# A minibinder against a Bacteroidales pyrophosphokinase

A loop tyrosine, with its broad ring and hydrogen-bonding tip, marks this site on the Bacteroidales enzyme 2-amino-4-hydroxy-6-hydroxymethyldihydropteridine pyrophosphokinase. The binder is an 88-residue helical protein. All structures and effects on binding described here come from computation, not experiment.

Target sequence: MNTHHYILLLGSNFLAHKHLSIAIELLQQEFGIHRTSHEMETKAIDMPNDYPFVNKAVCIQTRLEPTELIQKIKEMEKQLGRSDEKTLQGIIPIDIDVILCDKKVLHSDYETKNYVKKLVEEVSV

Starting binder: DDDEIRALLEELRNYARRFDDPDIYDLVYLFENAVDNGGDEDKADSYFEQAEEAEADIAADFADNGDFLAVLNRLIDLLRRRRRRRRR

Modelled complex:
């Protein structure tokens, strides 16, 4: 049985209360959420304005392998209104990154960005 | 008029407080930065574009609140006129 524990990092710079809540509901319905972190505000980088991101980590469990999970996540992001047009405007309704799979690092931000490490460790066992 | 814009922003902030709605607080923040961004017109325009998208989303949830929608519509109208005056 190949059940994996993933830690995901959610971010939004656009109606974050709404979009984080909907993303968490979708992840709960699809996989079940075991743990969540607090929300943390971070500064925007390389955006047309300074509107901040709100970030939150979640821990889920699924039999999906990392590639399959990433594809499912991209579908969820599109469902929540992510588009190339909005991205060019600097509007990110939701961004969901796969950070860890079974304690294995899949995203370099875990190692290079303090807020990522802090939030991910809040939901780690 | 900048005085009217400021009064409407305060009224919008009161709505955010009354409804206890973080997304309305976010809209206030976007409008405030669209009004005053230290003379950076491109950044102010970016904030206004984001505010317009947020307003459309929020307004759909408050379709039965004509007084609230009137505040939003007046703010958008005033800010569009102010932006047009600053741009050619």
């Amino acid at each position: 049985m190949n059940t994996h524990h993933y830690i995901l990092l959610l971010g939004s710079n656009f109606l974050a209360h709404k979009h984080l809540s909907i993303a968490i509901e979708l992840l709960q319905q699809e996989f079940g959420i075991h743990r969540t972190s607090h929300e943390m505000e971070t500064k925007a980088i390389d955006m047309p304005n300074d509107y901040p991101f709100v970030n939150k980590a979640v821990c889920i469990q699924t039999r999906l392998e990392p590639t399959e999970l990433i594809q499912k996540i991209k579908e969820m992001e599109k469902q929540l209104g992510r588009s190339d047009e909005k991205t060019l405007q600097g509007i990110i309704p939701i961004d969901i990154d796969v950070i860890l799979c079974d304690k294995k690092v899949l995203h370099s931000d875990y190692e290079t960005k303090n807020y990522v490490k802090k939030l991910v460790e809040e939901v780690s066992v | 008029d900048d005085d009217e814009i400021r009064a409407l922003l305060e009224e919008l902030r009161n709505y955010a407080r009354r409804f206890d709605d973080p997304d309305i607080y976010d809209l206030v923040y976007l409008f405030e930065n669209a009004v005053d961004n230290g003379g950076d017109e491109d950044k102010a325009d970016s904030y206004f574009e984001q505010a317009e998208e947020a307003e459309a989303d929020i307004a759909a949830d408050f379709a039965d609140n004509g007084d609230f929608l009137a505040v939003l519509n007046r703010l958008i109208d005033l800010l569009r006129r102010r932006r047009r005056r600053r741009r050619r």

At the start, binder helix 2 runs past the target's L15, H17 and Y51. Helix 3 covers the target's P48–Y51 loop and its hydrophobic F14, L15 and I91. Each trial makes substitutions in the reference, the best binder up to that point, and is compared with it.

## The target's L15 and the P48–Y51 loop

Trial 1 combines Y29S, L30I and D57V, and is predicted to improve binding. On helix 3, D57 touches the target's L15 and forms a salt bridge with K18. V57 gives up the bridge but packs against F14, L15 and K18, plausibly a better match for a largely nonpolar patch. On helix 2, S29 nearly loses touch with the target's Y51, while I30 keeps that contact. The credit cannot be divided, and all three substitutions enter the reference.

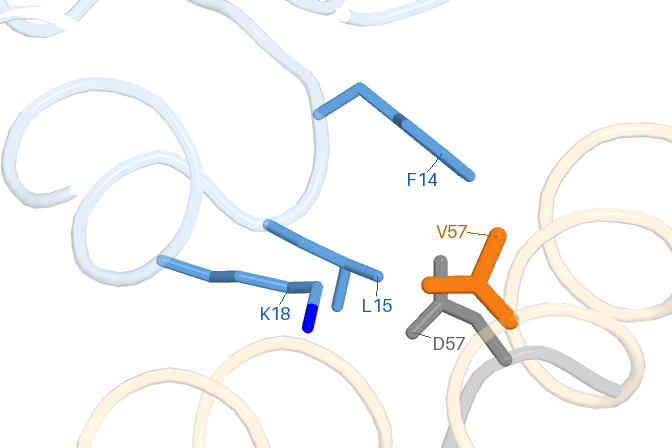
D57V beside target F14, L15 and K18, with the old side chain gray, the new one orange and target residues blue. In every panel, a dashed line is a polar contact in that particular model; the text follows the consensus of the predictions, so the two can differ.

In trial 2, K43T is predicted to bind far worse. The lysine on helix 3 forms a salt bridge with the target's D50, whereas the short, neutral threonine only grazes P48. The binder's D23 also loses hydrogen bonds to the target backbone, so the cost may include a disturbed helix 2. K43 stays.

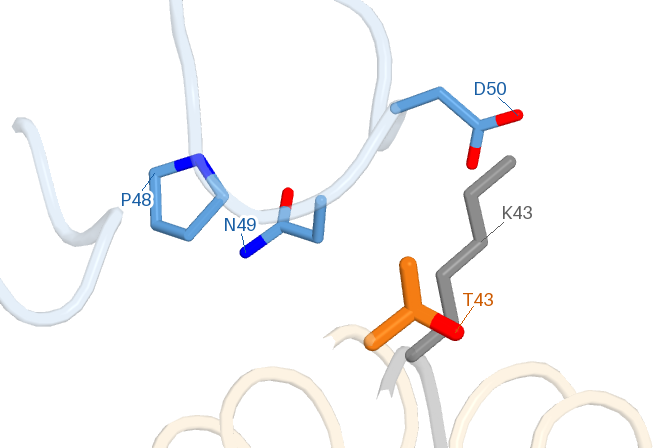
K43T with target P48, N49 and D50.

Trial 3, with D26E, Y47F and E53K, gives a much poorer predicted binder. In the reference, D26 and Y47 hydrogen bond to the target's Y51, and E53 pairs with its K86. The variant has no reliable modelled position on the target. Placing a lysine near K86 could be repulsive, but no single substitution can be blamed, and none is kept.

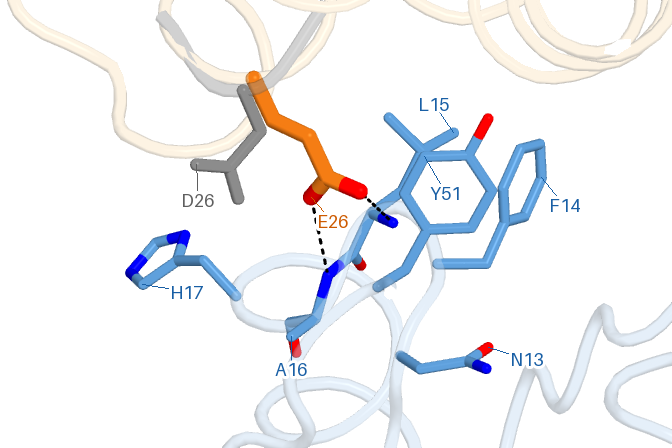
D26E with target N13 through H17 and Y51.

Trial 4 pairs D26N with N33D on helix 2, and the predicted effect is positive. N26 leaves the target's Y51 and hydrogen bonds to the backbone of L15. D33, at a position that had no steady contact, takes over hydrogen bonding to Y51. The binder shifts, bringing I30 against the target's F14 and breaking the salt bridge made by K43, which is evidently dispensable in this pose. The pair may work by giving each polar group a more suitable partner, and both join the reference.

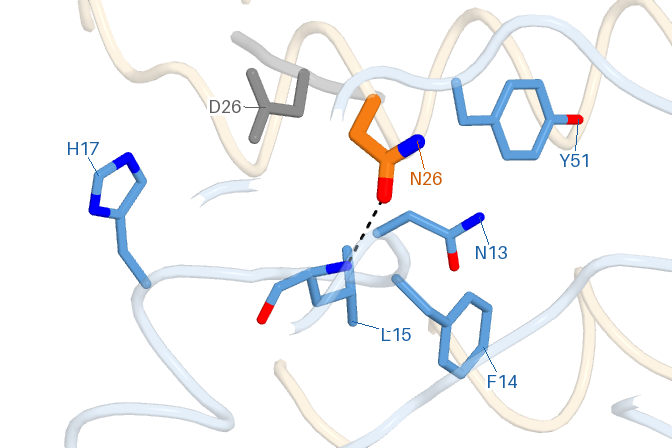
D26N with target N13, F14, L15, H17 and Y51.

N26S and L27N, in trial 5, are predicted to weaken binding greatly. Serine may be too short to replace the N26 hydrogen bond to the target's L15 backbone. L27 scarcely meets L15, though a polar replacement could affect the binder's own packing. With no dependable pose, these remain guesses, and both are dropped.

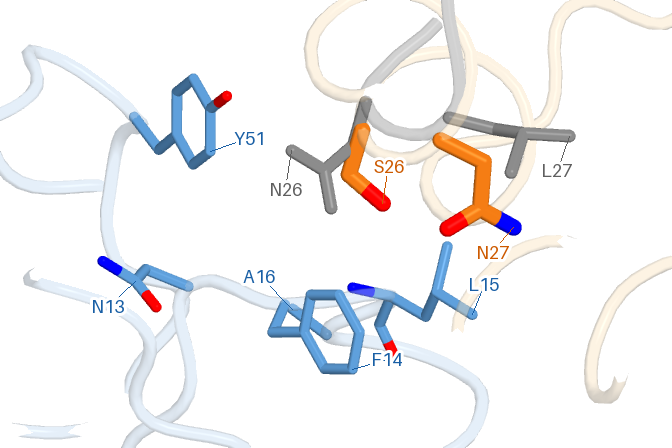
N26S and L27N laid onto the earlier design's pose, with target N13 through A16 and Y51.

## Around the target's F14, K86 and Q89

Trial 6 makes the single substitution Q50I, which is predicted to strengthen binding. On helix 3, the glutamine touches the target's K86 and I91 and hydrogen bonds to Q89. Isoleucine trades that bond for packing against F14, Q89 and I91, suggesting that this spot prefers a nonpolar side chain. The binder's Y47 also gains contact with I91, and K43 a hydrogen bond to the target's P48 backbone. I50 is carried forward.

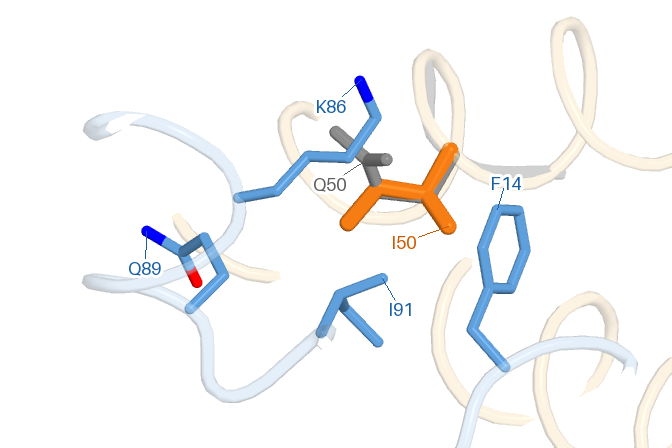
Q50I with target F14, K86, Q89 and I91.

In trial 7, S29V, E53H and D61E together are predicted to impair binding. H53 reaches further across the target, including H19, G81 and P93, but replaces the salt bridge to K86 with a hydrogen bond. V29 still lies against the target's Y51 without the backbone hydrogen bond of S29, and E61 preserves the pairing with K18. The added contacts apparently fail to repay the losses, which include the binder's Y47 leaving Y51. The reference stands.

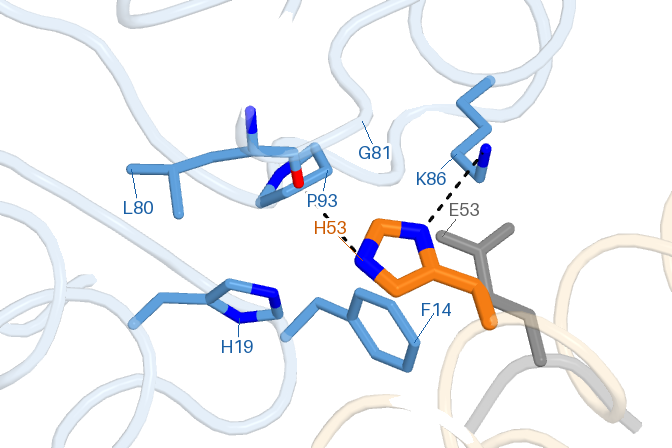
E53H with target F14, H19, L80, G81, K86 and P93.

S46T, in trial 8, yields a poorer predicted binder. Both side chains rest against the target's Q89 from helix 3, so the extra methyl group finds no new partner. K43 loses its bond to the target's P48, but the contacts offer no clear explanation. Serine is retained.

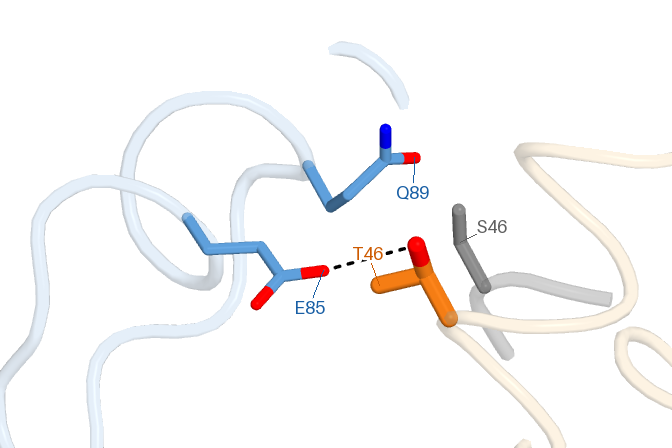
S46T with target E85 and Q89.

## The target's A16–K18 backbone and Y51 ring

Trial 9 introduces D23H and S29D, and is predicted to bind much worse. D23 hydrogen bonds to the backbone of the target's A16, H17 and K18 at the start of a helix, where exposed amide groups typically welcome a carboxylate. Histidine probably cannot copy this arrangement, while D29 would put a charge by the target's Y51 ring. No trustworthy pose emerges to separate these effects, and neither substitution is kept.

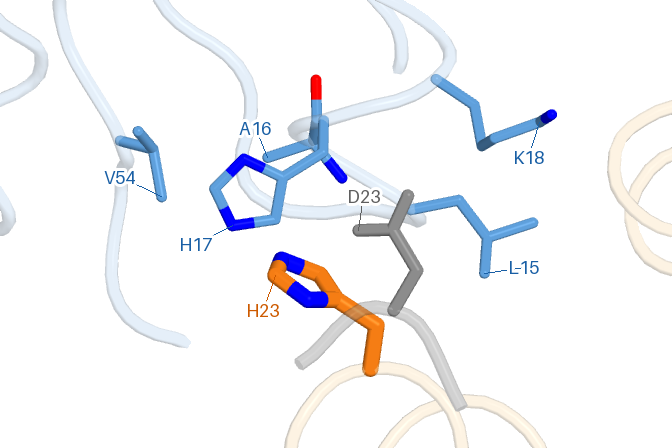
D23H with target L15 through K18 and V54.

Y47F alone, in trial 10, leaves predicted binding about the same. Phenylalanine loses the hydrogen bonds to the target's N49 and Q89 but still packs against Y51, Q89 and I91. The ring therefore seems to matter more than the hydroxyl. The K43 bond to the target's P48 disappears here too, without evident cost. The reference keeps Y47.

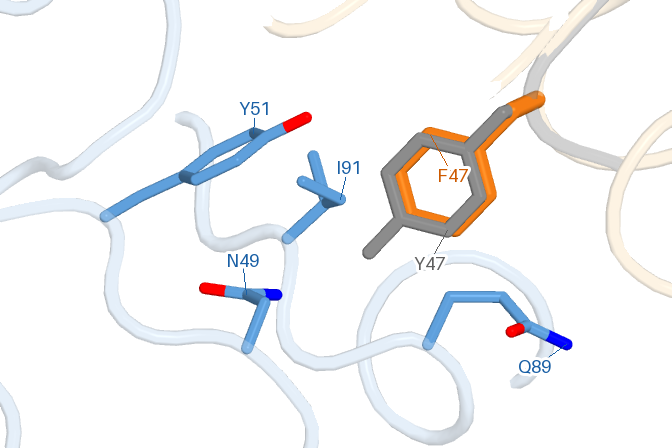
Y47F with target N49, Y51, Q89 and I91.

For trial 11, with P22I, I30M and V57E, the predicted effect is negative. P22 lies against the target's H17, whereas I22 meets its E41, P52 and V54. M30 adds contact with the target's I91, and E57 forms a salt bridge with K18. Meanwhile, the binder's D23 and N26 lose their bonds to the K18 and L15 backbone, although N26 finds N13 instead. This rearrangement of helix 2 may outweigh the gains, and the set is discarded.

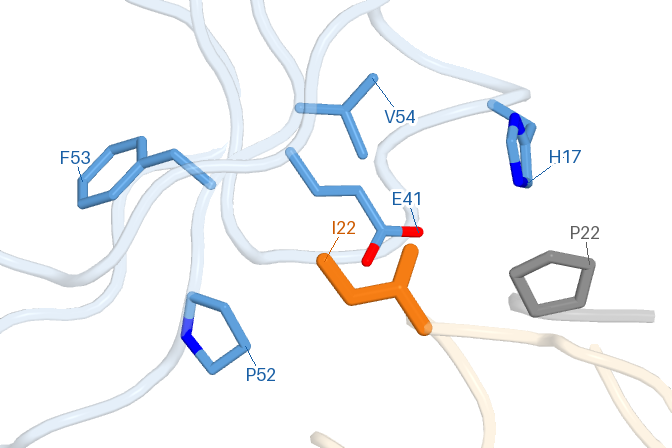
P22I with target H17, E41, P52, F53 and V54.

Trial 12 combines D23N, K43N and D61T, and is predicted to impair binding severely. Each removes a charge: that of D23 at the target's A16–K18 backbone, K43 near P48, and D61 in its salt bridge with K18. Asparagine resembles aspartate in shape, so charge may matter at position 23. However, the variant has no convincing pose and the cause is not isolated. The reference is unchanged.

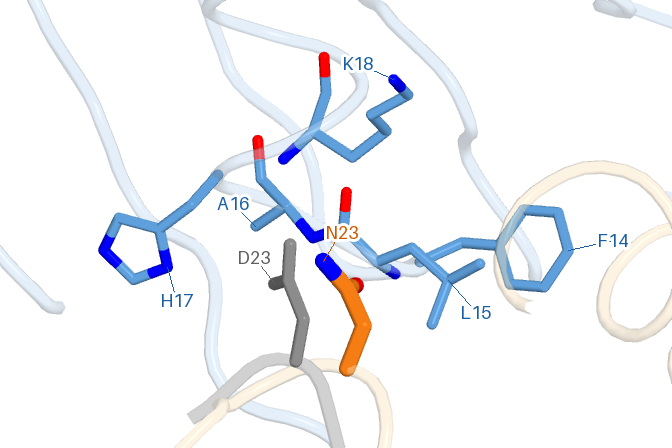
D23N laid onto the earlier design's pose, with target F14 through K18.

With D23S, A54F and D61S, trial 13 is a far poorer predicted binder. S23 still bonds to the backbone of the target's A16 and H17 but not K18, and S61 loses the salt bridge to K18. A54 fits against the target's F14 and L15, while F54 leaves L15 and extends toward H19, G81, K86 and P93. Its bulk may displace the binder, since P22 and N26 also lose their usual contacts. None is adopted.

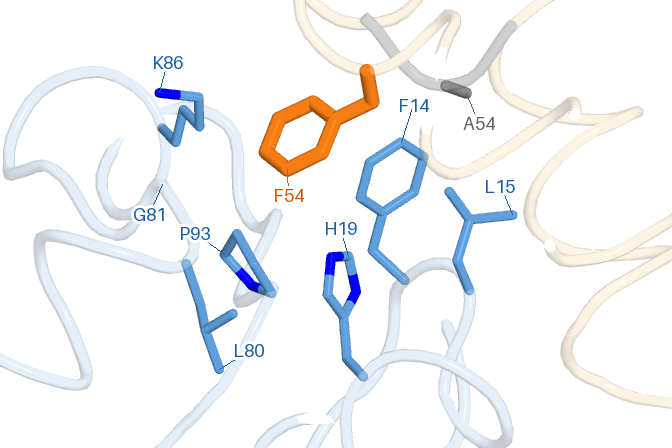
A54F with target F14, L15, H19, L80, G81, K86 and P93.

## Along binder helix 3

A56E, in trial 14, has essentially no predicted effect on binding. Neither side chain makes steady contact with the target, which probably explains why the added charge is tolerated. A56 remains.

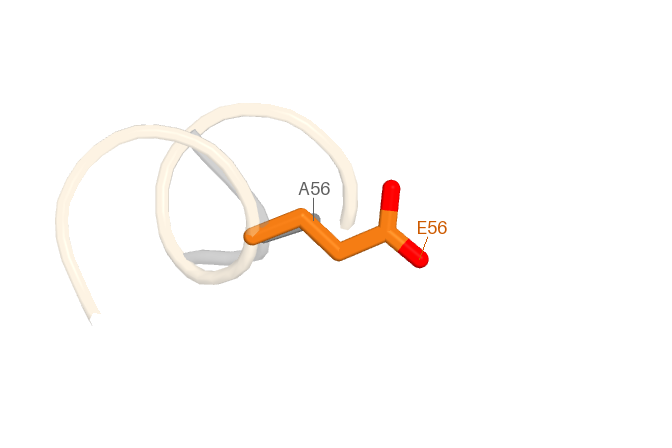
A56E, with no target residue close enough to be drawn.

In trial 15, I50S is predicted to weaken binding sharply. Serine hydrogen bonds to the target's Q89, as glutamine did, but gives up the isoleucine's packing against F14, Q89 and I91. Both polar residues fare worse than isoleucine, suggesting that covering this hydrophobic surface is worth more than the bond. I50 stays.

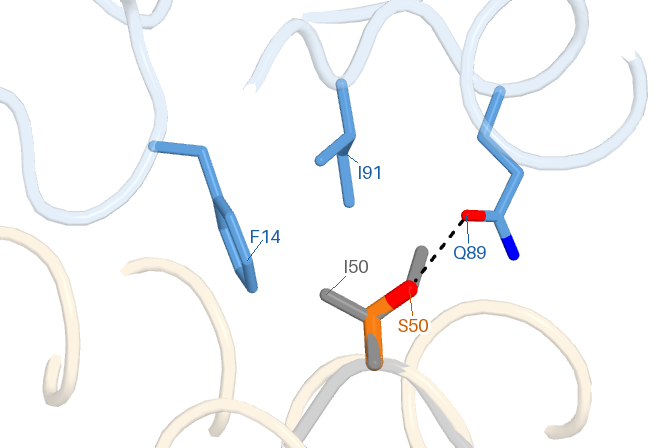
I50S with target F14, Q89 and I91.

Trial 16 brings together D23S, S46L and V57A, and is predicted to bind far worse. This time S23 makes no backbone hydrogen bonds and only brushes the target's H17. A57 touches K18 but no longer covers L15. L46 spreads from the target's Q89 to E85 and K86, charged neighbours that may offer a leucine little. The individual costs are unknown, and all three are left out.

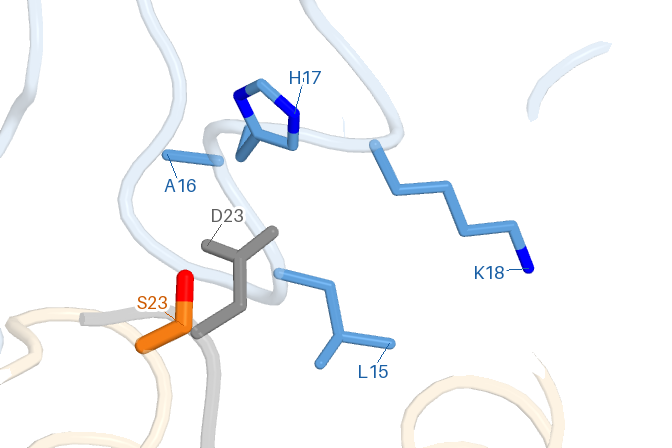
D23S with target L15, A16, H17 and K18.

## The resulting interface

The best design is the reference from trial 6, carrying D26N, Y29S, L30I, N33D, Q50I and D57V. It is predicted to bind far better than the starting design, and its interface is modelled with confidence.

Final binder: DDDEIRALLEELRNYARRFDDPDIYNLVSIFEDAVDNGGDEDKADSYFEIAEEAEAVIAADFADNGDFLAVLNRLIDLLRRRRRRRRR

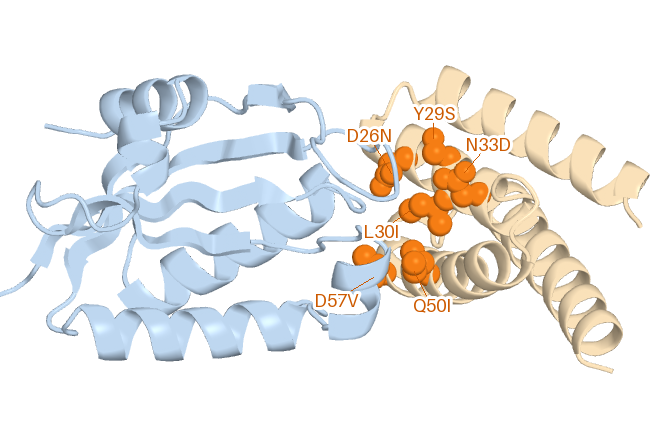
The final complex, with the target pale blue, the binder pale orange and side chains that differ from the start as orange spheres.

The predictions favor nonpolar cover for the target's F14, L15 and I91. The clearest case is isoleucine at binder position 50, accompanied by I30, a small A54 and V57. Position 47 takes an aromatic ring, with the hydroxyl optional.

Around this core, the favored design has polar groups with specific partners. D23 and N26 meet the target's L15–K18 backbone, S29 and D33 meet its Y51, and E53 and D61 pair with its K86 and K18. Every variant lacking D23 is predicted to bind far worse, although each also carries other substitutions.

The predictions argue against polar residues at binder position 50, threonine at 46 and, at least in the earlier pose, threonine at 43. More tentatively, they discourage replacing P22 or putting large rings at 53 and 54, where new contacts come with the loss of existing ones.